# Nanobody substitutions against a bacterial arsenate reductase

The target is a bacterial arsenate reductase: MKNQILHNPRCSKSRAALELLNQREVDVAVVDYQQNPPGKDELREILRLLDKKPLEVIRVNDGLFSELGLAEDNGYSDEQWLDVLAAHPGLLERPIVIYNGKAAIGRPIENVMAIL

The starting nanobody, numbered sequentially rather than by an antibody scheme, is: QVQLQESGGGLVQAGGSLRLSCAASGNISSIKSMGWYRQAPGKERELVASISRRGNTNYADSVKGRFTISRDNAKNTVYLQMNSLKPEDTAVYYCAASPYNAWIVPGYSDSLYDYWGQGTQVTVSS

Structure prediction before any mutation:
């Protein structure tokens, strides 16, 4: 995967991660993941790099999660949660930085520093 | 303050070529990445091509293989070489510059670009 940040400009932690990358002179593609969402195969690779299951990167406390009738304990498999993320990119935790075959969620920002 | 000045637009027949230039002046040390946008009548402005300080590029799908963005750091100038032009390429083309050392993929908001040129008209006749 190319070096990139999955970015939400309305999210303060996402803006902080972009600023850190700029200060460190790290050259990345800036991707608005809600307008240009990763497909399922891309999500699988991102999760592999993060060493996380799909539910671990879903914003379960977001209003959209309850509006869709979802619950963490609804019996969904990892594949079903992946389908949810692919269909509803607004549920994806952000920012996600991908750099030289590593990935980090910028919560806290030090996770991004650790992969640079 | 940064000023961006486009040049090289005009009228060309389909299949022809144009080379746009954008010269930056003023506080150019604040510029890290640059791009070209276009706006056709009645349409939203769209990213055509972008280039980072280190030369990483990105293109809209509609122009891949036909357009090439490049930069000359000694002249503080970015270029857009447009080949195999089509009537649907007709638009006002805008140069834009950003303080971020990043490049923008198509479909992203133009909010990262602080500086904009006045635009240059490109018209492709059939």
């Amino acid at each position: 995967m190319k070096n990139q940040i999955l970015h939400n400009p309305r999210c303060s932690k996402s803006r902080a991660a972009l600023e850190l990358l700029n200060q460190r002179e790290v050259d990345v593609a800036v991707v608005d993941y809600q307008q240009n969402p990763p497909g399922k195969d891309e999500l699988r690779e991102i999760l592999r790099l993060l060493d996380k299951k799909p539910l671990e990167v879903i914003r379960v406390n977001d209003g959209l999660f309850s509006e869709l009738g979802l619950a963490e304990d609804n019996g969904y498999s990892d594949e079903q949660w992946l389908d949810v993320l692919a269909a509803h990119p607004g549920l994806l935790e952000r920012p996600i930085v991908i750099y030289n075959g590593k990935a980090a969620i910028g919560r806290p920002i030090e996770n991004v520093m650790a992969i640079l | 303050q940064v000023q961006l000045q486009e040049s090289g637009g005009g009228l060309v027949q389909a299949g022809g070529s144009l080379r746009l230039s954008c010269a930056a002046s003023g506080n150019i040390s604040s510029i890290k990445s640059m791009g070209w946008y276009r706006q056709a009548p009645g349409k939203e402005r769209e990213l055509v091509a972008s280039i980072s300080r280190r030369g990483n590029t990105n293109y809209a799908d509609s122009v891949k293989g036909r357009f090439t963005i490049s930069r000359d750091n000694a002249k503080n100038t970015v270029y857009l070489q447009m080949n195999s032009l089509k009537p649907e390429d007709t638009a006002v083309y805008y140069c834009a510059a950003s303080p971020y050392n990043a490049w923008i993929v198509p479909g992203y908001s133009d909010s990262l670009y602080d500086y904009w040129g006045q635009g240059t008209q490109v018209t492709v006749s059939s």

All structures and binding effects here are computed estimates that only experiments could confirm.

## P99→G and V105→K

Does this CDR3 mutant bind more tightly or more loosely than the starting design? More loosely, the prediction says. The substitutions free the backbone at binder position 99 and add a charge at 105. Neither version settles into a reliable pose, so contacts cannot explain the difference, and the starting sequence remains the working design.

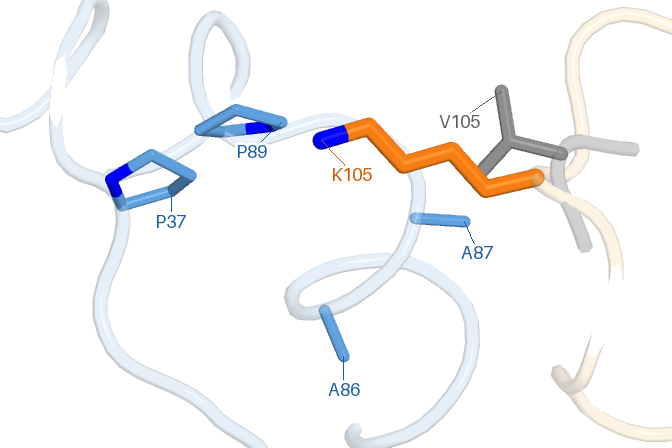
V105→K near target P37, A86, A87 and P89, with the old binder laid onto the new pose, the old side chain gray, the new one orange and target residues blue. Throughout, dashed lines are the polar contacts of just the one model drawn; only those that persist from model to model count as bonds in the text.

## N58→A

Is this CDR2 substitution a gain or a loss for binding? Seemingly a large gain in the model, and the mutant becomes the working design. A credible pose now emerges, yet the binder's A58 makes no lasting contact with the target. The contacts do not explain the gain, though removing the polar amide may act indirectly on the binder's loops.

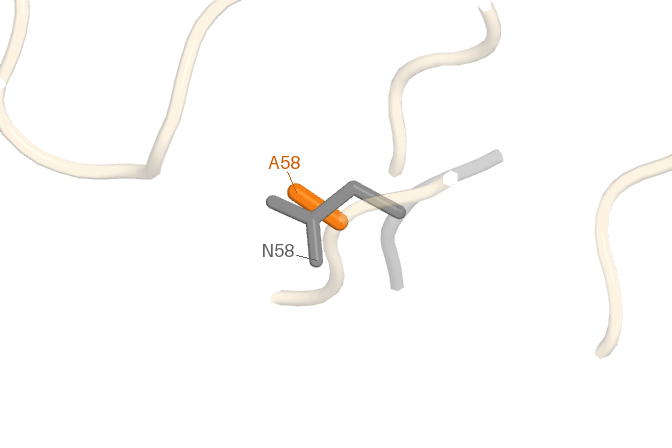
N58→A, with no target residue close enough to be drawn.

## G107→H and Y108→V

What do these CDR3 substitutions mean for target engagement? Probably weaker engagement, so neither is kept. The binder's Y108 hydrogen-bonds to target H7 and lies against H7, P9, V30 and D32. Valine meets V30, V31 and D32 but no longer reaches H7 or P9, and binder N101 loses its hydrogen bond to target N22. New contacts from binder H107 to target Q35 and binder L112 to target L18 apparently fail to compensate.

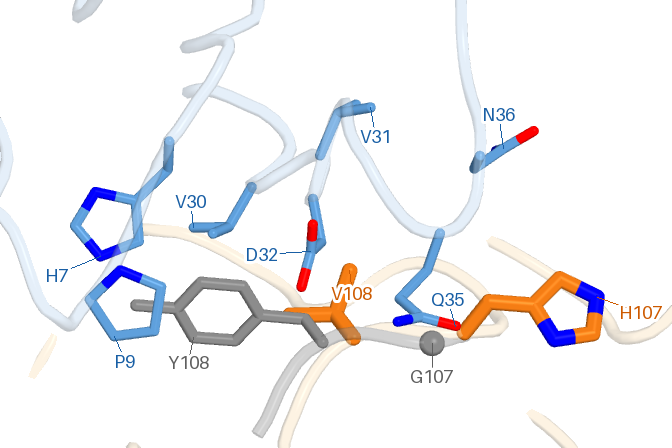
G107→H and Y108→V beside target H7, P9, V30, D32 and Q35.

## W103→L and P106→F

How does this CDR3 pair affect the favourability of binding? It is predicted to fall sharply, and the working design stands. The binder's W103 rests on target D27, V28 and A29 while its backbone hydrogen-bonds to those of V28 and V30. Binder P106 only grazes target N36. The mutant has no dependable pose, perhaps because the loop needs the aromatic ring, the proline's stiffness or both.

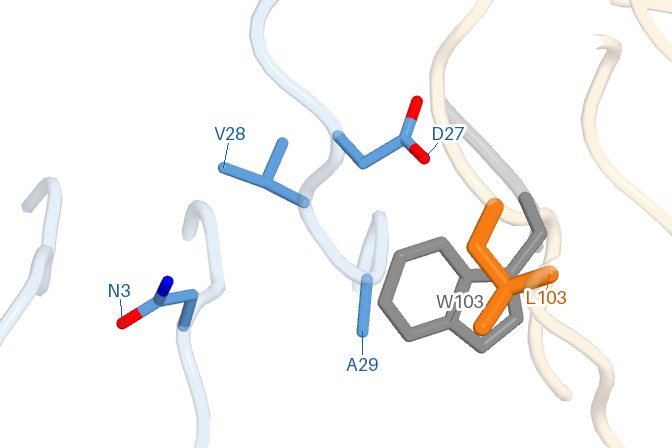
W103→L beside target N3, D27, V28 and A29.

## R53→K and P106→L

Is this mutant expected to keep, gain or lose binding? It is likely to lose a great deal, and is set aside. The binder's R53, in CDR2, forms a salt bridge with target E25. Lysine keeps the charge but changes its reach, while leucine removes proline's constraint on CDR3. The pose becomes uncertain, and either substitution could be responsible.

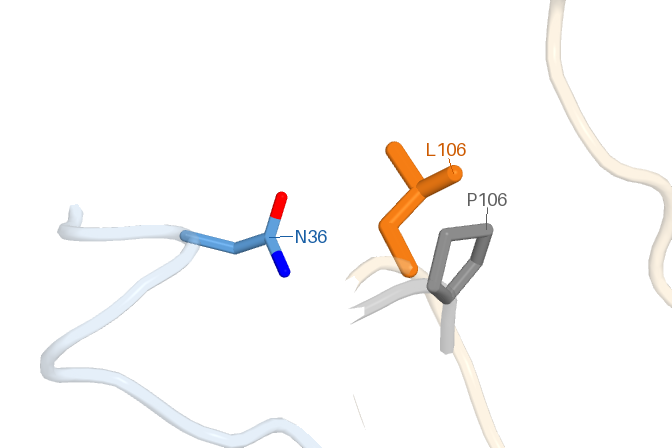
P106→L beside target N36.

## A102→Y and W103→Y

Does this CDR3 mutant bind more tightly or more loosely than the working design? Far more tightly, by prediction, and both substitutions are carried forward. The binder's A102 touches only target V28, whereas Y102 spans L18 and N22 on the helix as well as V28 and V30. Covering this largely nonpolar patch plausibly drives the gain, although the pair is tested together. Binder Y103 keeps the backbone bonds to target V28 and V30.

Nearby, binder N56 gains a hydrogen bond to target D27 as binder R54 loses its salt bridge there. Binder Y100 gives up its contact with target L18 and its hydrogen bond to E19.

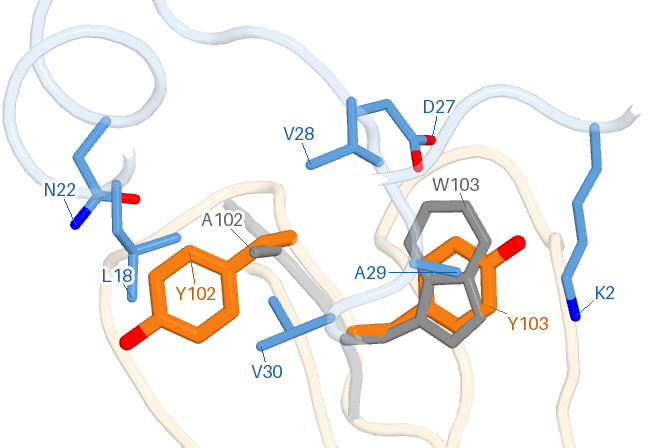
A102→Y and W103→Y beside target L18, N22, V28, A29 and V30.

## P106→K and S109→V

Is this CDR3 pair a gain or a loss? A large predicted loss, so it is dropped. Binder K106 keeps proline's backbone hydrogen bond to target N36 and adds side-chain contact, while V109, like serine, only skims target D32. Despite new hydrogen bonds elsewhere, binder Y102 leaves target N22, binder V105 stops nestling against target V30, and binder Y108 loses its bond to target H7. This suggests that the loop has shifted.

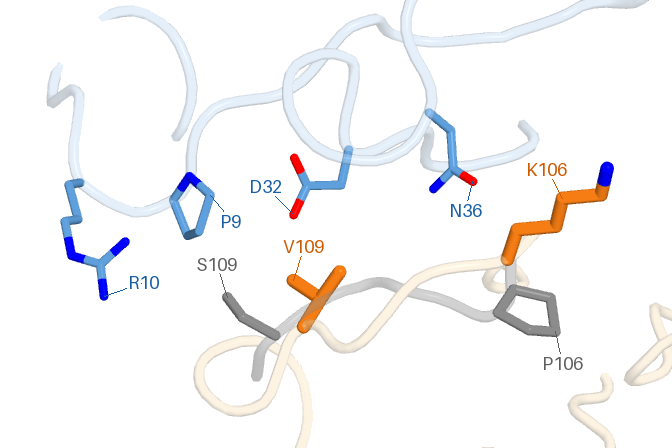
P106→K and S109→V beside target P9, R10, D32 and N36.

## Y102→W

What follows for target engagement from this larger ring in CDR3? Probably weaker engagement, so tyrosine stays. The binder's W102 meets the same target residues, L18, N22, V28 and V30, and the contacts therefore leave the loss unexplained. Tryptophan may simply fit the patch less comfortably.

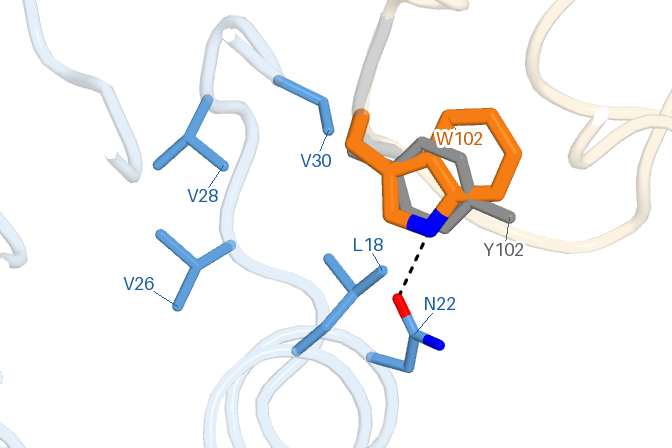
Y102→W beside target L18, N22, V26, V28 and V30.

## Y103→D and I104→T

How does binding favourability respond to this more polar CDR3? The computed favourability drops steeply, and the working design is unchanged. Binder Y103 lies over target V28 and A29, and binder I104 brushes target V30. The mutant cannot be placed reliably. Aspartate would offer little nonpolar surface and bring a negative charge near target D27, though the threonine may share the blame.

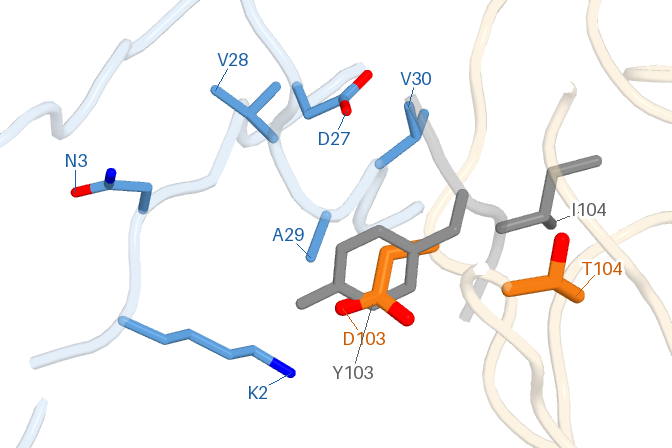
Y103→D and I104→T beside target D27, V28, A29 and V30.

## S52→N and Y108→W

Should this mutant keep, gain or lose binding? It is expected to lose heavily, and is not retained. In CDR2, binder N52 hydrogen-bonds to target D27 just as serine does. In CDR3, W108 covers tyrosine's target partners plus V31 but lacks the hydrogen bond to H7. Binder Y102 also slips off target N22, and binder V105 off target V30. The bulkier ring may displace the loop, at a cost that new polar contacts from binder R54 and N101 do not repay.

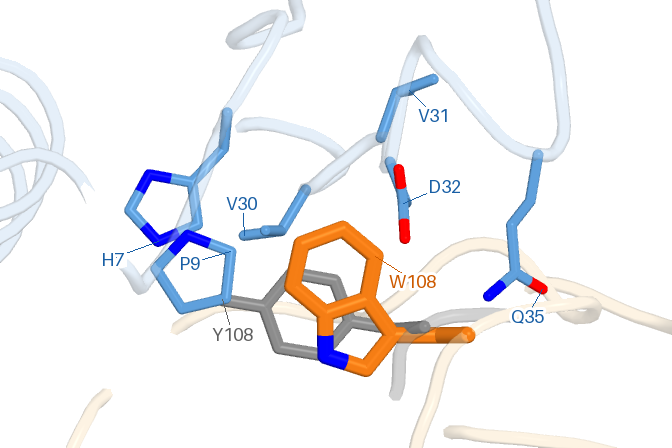
Y108→W beside target H7, P9, V30, V31, D32 and Q35.

## Y100→R and N101→P

Is binding tighter or looser with these CDR3 substitutions? Tighter, in the model, and the mutant becomes the working design. Binder R100 makes only glancing contact with target N22, where tyrosine sits more firmly. Binder P101 trades asparagine's hydrogen bond to the backbone of target E25 for a broader fit against N22, E25 and V26. Proline may also stiffen the loop usefully, but its share cannot be separated from arginine's.

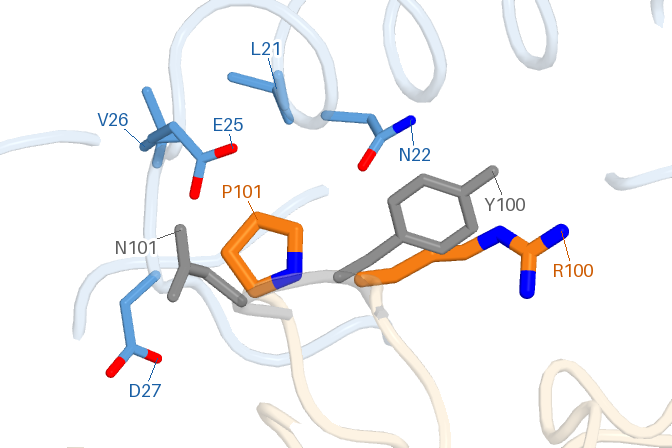
Y100→R and N101→P beside target L21, N22, E25, V26 and D27.

## Y102→G

Is removing this CDR3 side chain a gain or a loss? Seemingly a loss in computed binding, so Y102 remains. Binder G102 only brushes target V26, D27 and V28, giving up the ring's contacts with L18, N22 and V30. Binder R100 settles against target N22 without making up the difference. This lone substitution supports the idea that the tyrosine itself contributes.

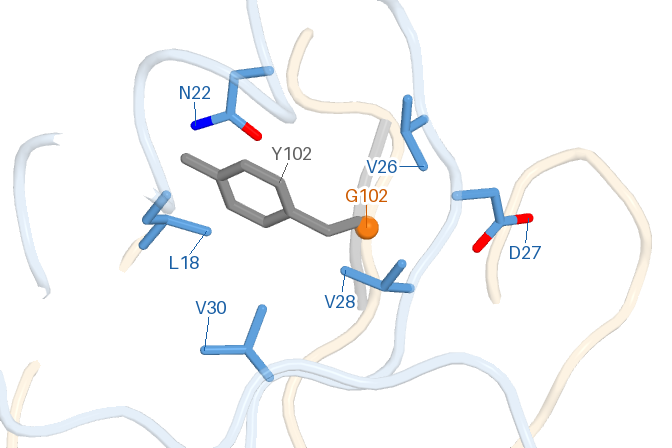
Y102→G beside target L18, N22, V26, V28 and V30.

## P101→H and Y102→L

What does this CDR3 pair do to target engagement? It probably weakens it greatly, and neither substitution is kept. Binder H101 gains a backbone hydrogen bond to target N22 but loses V26, while binder L102 reaches target L18 and V30 but not N22 or V28. The salt bridge from K32 in CDR1 to target E25 also disappears. Added contacts from binder R100 and D110 seem a poor exchange for the close fit of proline and tyrosine.

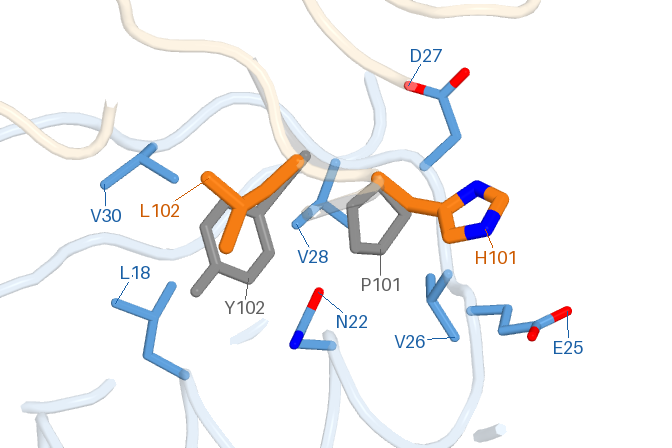
P101→H and Y102→L beside target L18, N22, E25, V26, V28 and V30.

## G107→D and Y108→F

How do these CDR3 substitutions affect the favourability of binding? It goes down sharply in the prediction, so the working design holds. Binder F108 keeps the ring's contacts and adds target V31, but without a hydroxyl it cannot hydrogen-bond to target H7. Binder D107 brings a negative charge close to target D32. The missing bond, charge repulsion or both could account for the loss.

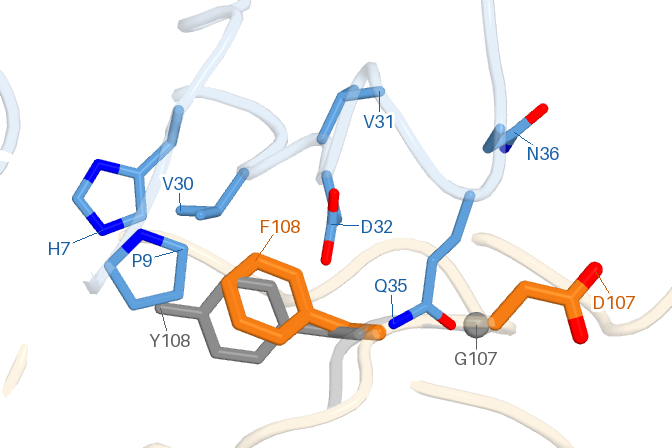
G107→D and Y108→F beside target H7, P9, V30, D32 and Q35.

## P106→Y and S109→L

Is this CDR3 mutant likely to keep, gain or lose binding? It is predicted to lose much of it, and is discarded. Binder P106 hydrogen-bonds through its backbone to target N36, and binder S109 lightly touches target D32. With larger residues at both positions, no trustworthy pose remains. This fits a role for proline in shaping the loop, though crowding by leucine is also possible.

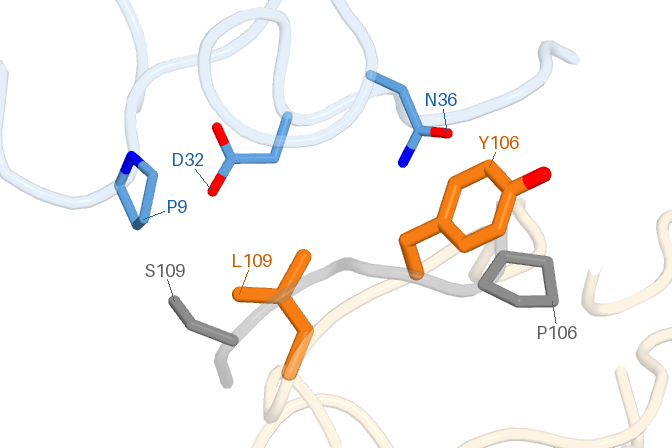
P106→Y and S109→L near target P9, D32 and N36, with the mutant laid onto the earlier design's pose.

## R54→A and G107→R

Does this mutant bind more tightly or more loosely? Neither: it is predicted to bind about as well, and the working design stays. Shortening R54 in CDR2 leaves only slight contact with target D27, while R107 in CDR3 skims target D32, Q35 and N36. Both positions appear tolerant, unless opposing effects cancel.

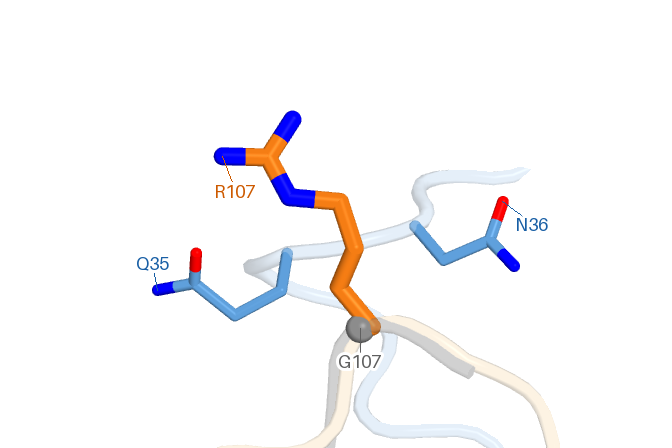
G107→R beside target Q35 and N36.

## Y102→G and Y103→L

Is replacing both of these CDR3 tyrosines a gain or a loss? A large loss in the model, so both stay. The binder's rings cover target L18, N22 and V28 through V30, and without them the pose is unresolved. Y102→G alone, in the same working design, costs less and keeps a pose. The further damage therefore points to Y103→L, perhaps because the ring supports the backbone pairing with the target.

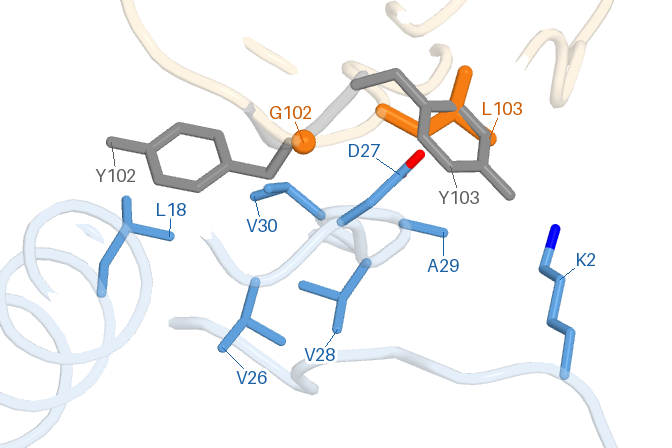
Y102→G and Y103→L near target L18, V28, A29 and V30, with the mutant laid onto the earlier design's pose.

## What the predictions favor

The best design carries N58→A, Y100→R, N101→P, A102→Y and W103→Y. It has a confidently modelled interface and is predicted to bind far better than the start.

Its sequence is: QVQLQESGGGLVQAGGSLRLSCAASGNISSIKSMGWYRQAPGKERELVASISRRGNTAYADSVKGRFTISRDNAKNTVYLQMNSLKPEDTAVYYCAASPRPYYIVPGYSDSLYDYWGQGTQVTVSS

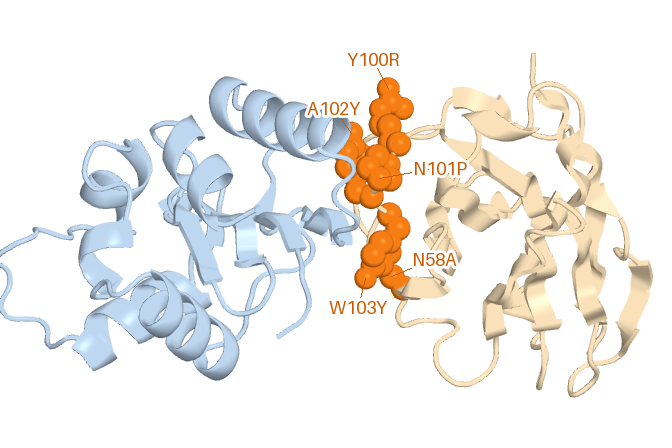
The final complex, with the target pale blue, the binder pale orange and side chains that differ from the start shown as orange spheres.

The predictions favor a CDR3 that runs along the target from V28 to D32, with binder Y103 and V105 pairing backbone to backbone with target V28 and V30, and binder L112 also resting on V30. Binder position 103 appears to need an aromatic ring. At 102, tyrosine suits the patch between the target's helix and strand better than tryptophan or glycine. At 108, the favored residue is again tyrosine, whose ring covers target P9, V30 and D32 while it hydrogen-bonds to H7.

Prolines are favored at binder positions 101, against target N22, E25 and V26, and 106, beside target N36. The target's acidic loop is met by a positive charge from binder K32 at E25, and by hydrogen bonds from binder S52 and N56 at D27. Alanine is preferred to asparagine at binder position 58, for reasons the contacts do not reveal.

The predictions argue against replacing binder P106 or Y108, removing the ring at 103, or placing aspartate near target D27 or D32, although this evidence comes from paired substitutions. They also discourage adding bulk for its own sake, since larger side chains can touch more of the target and still give weaker computed binding.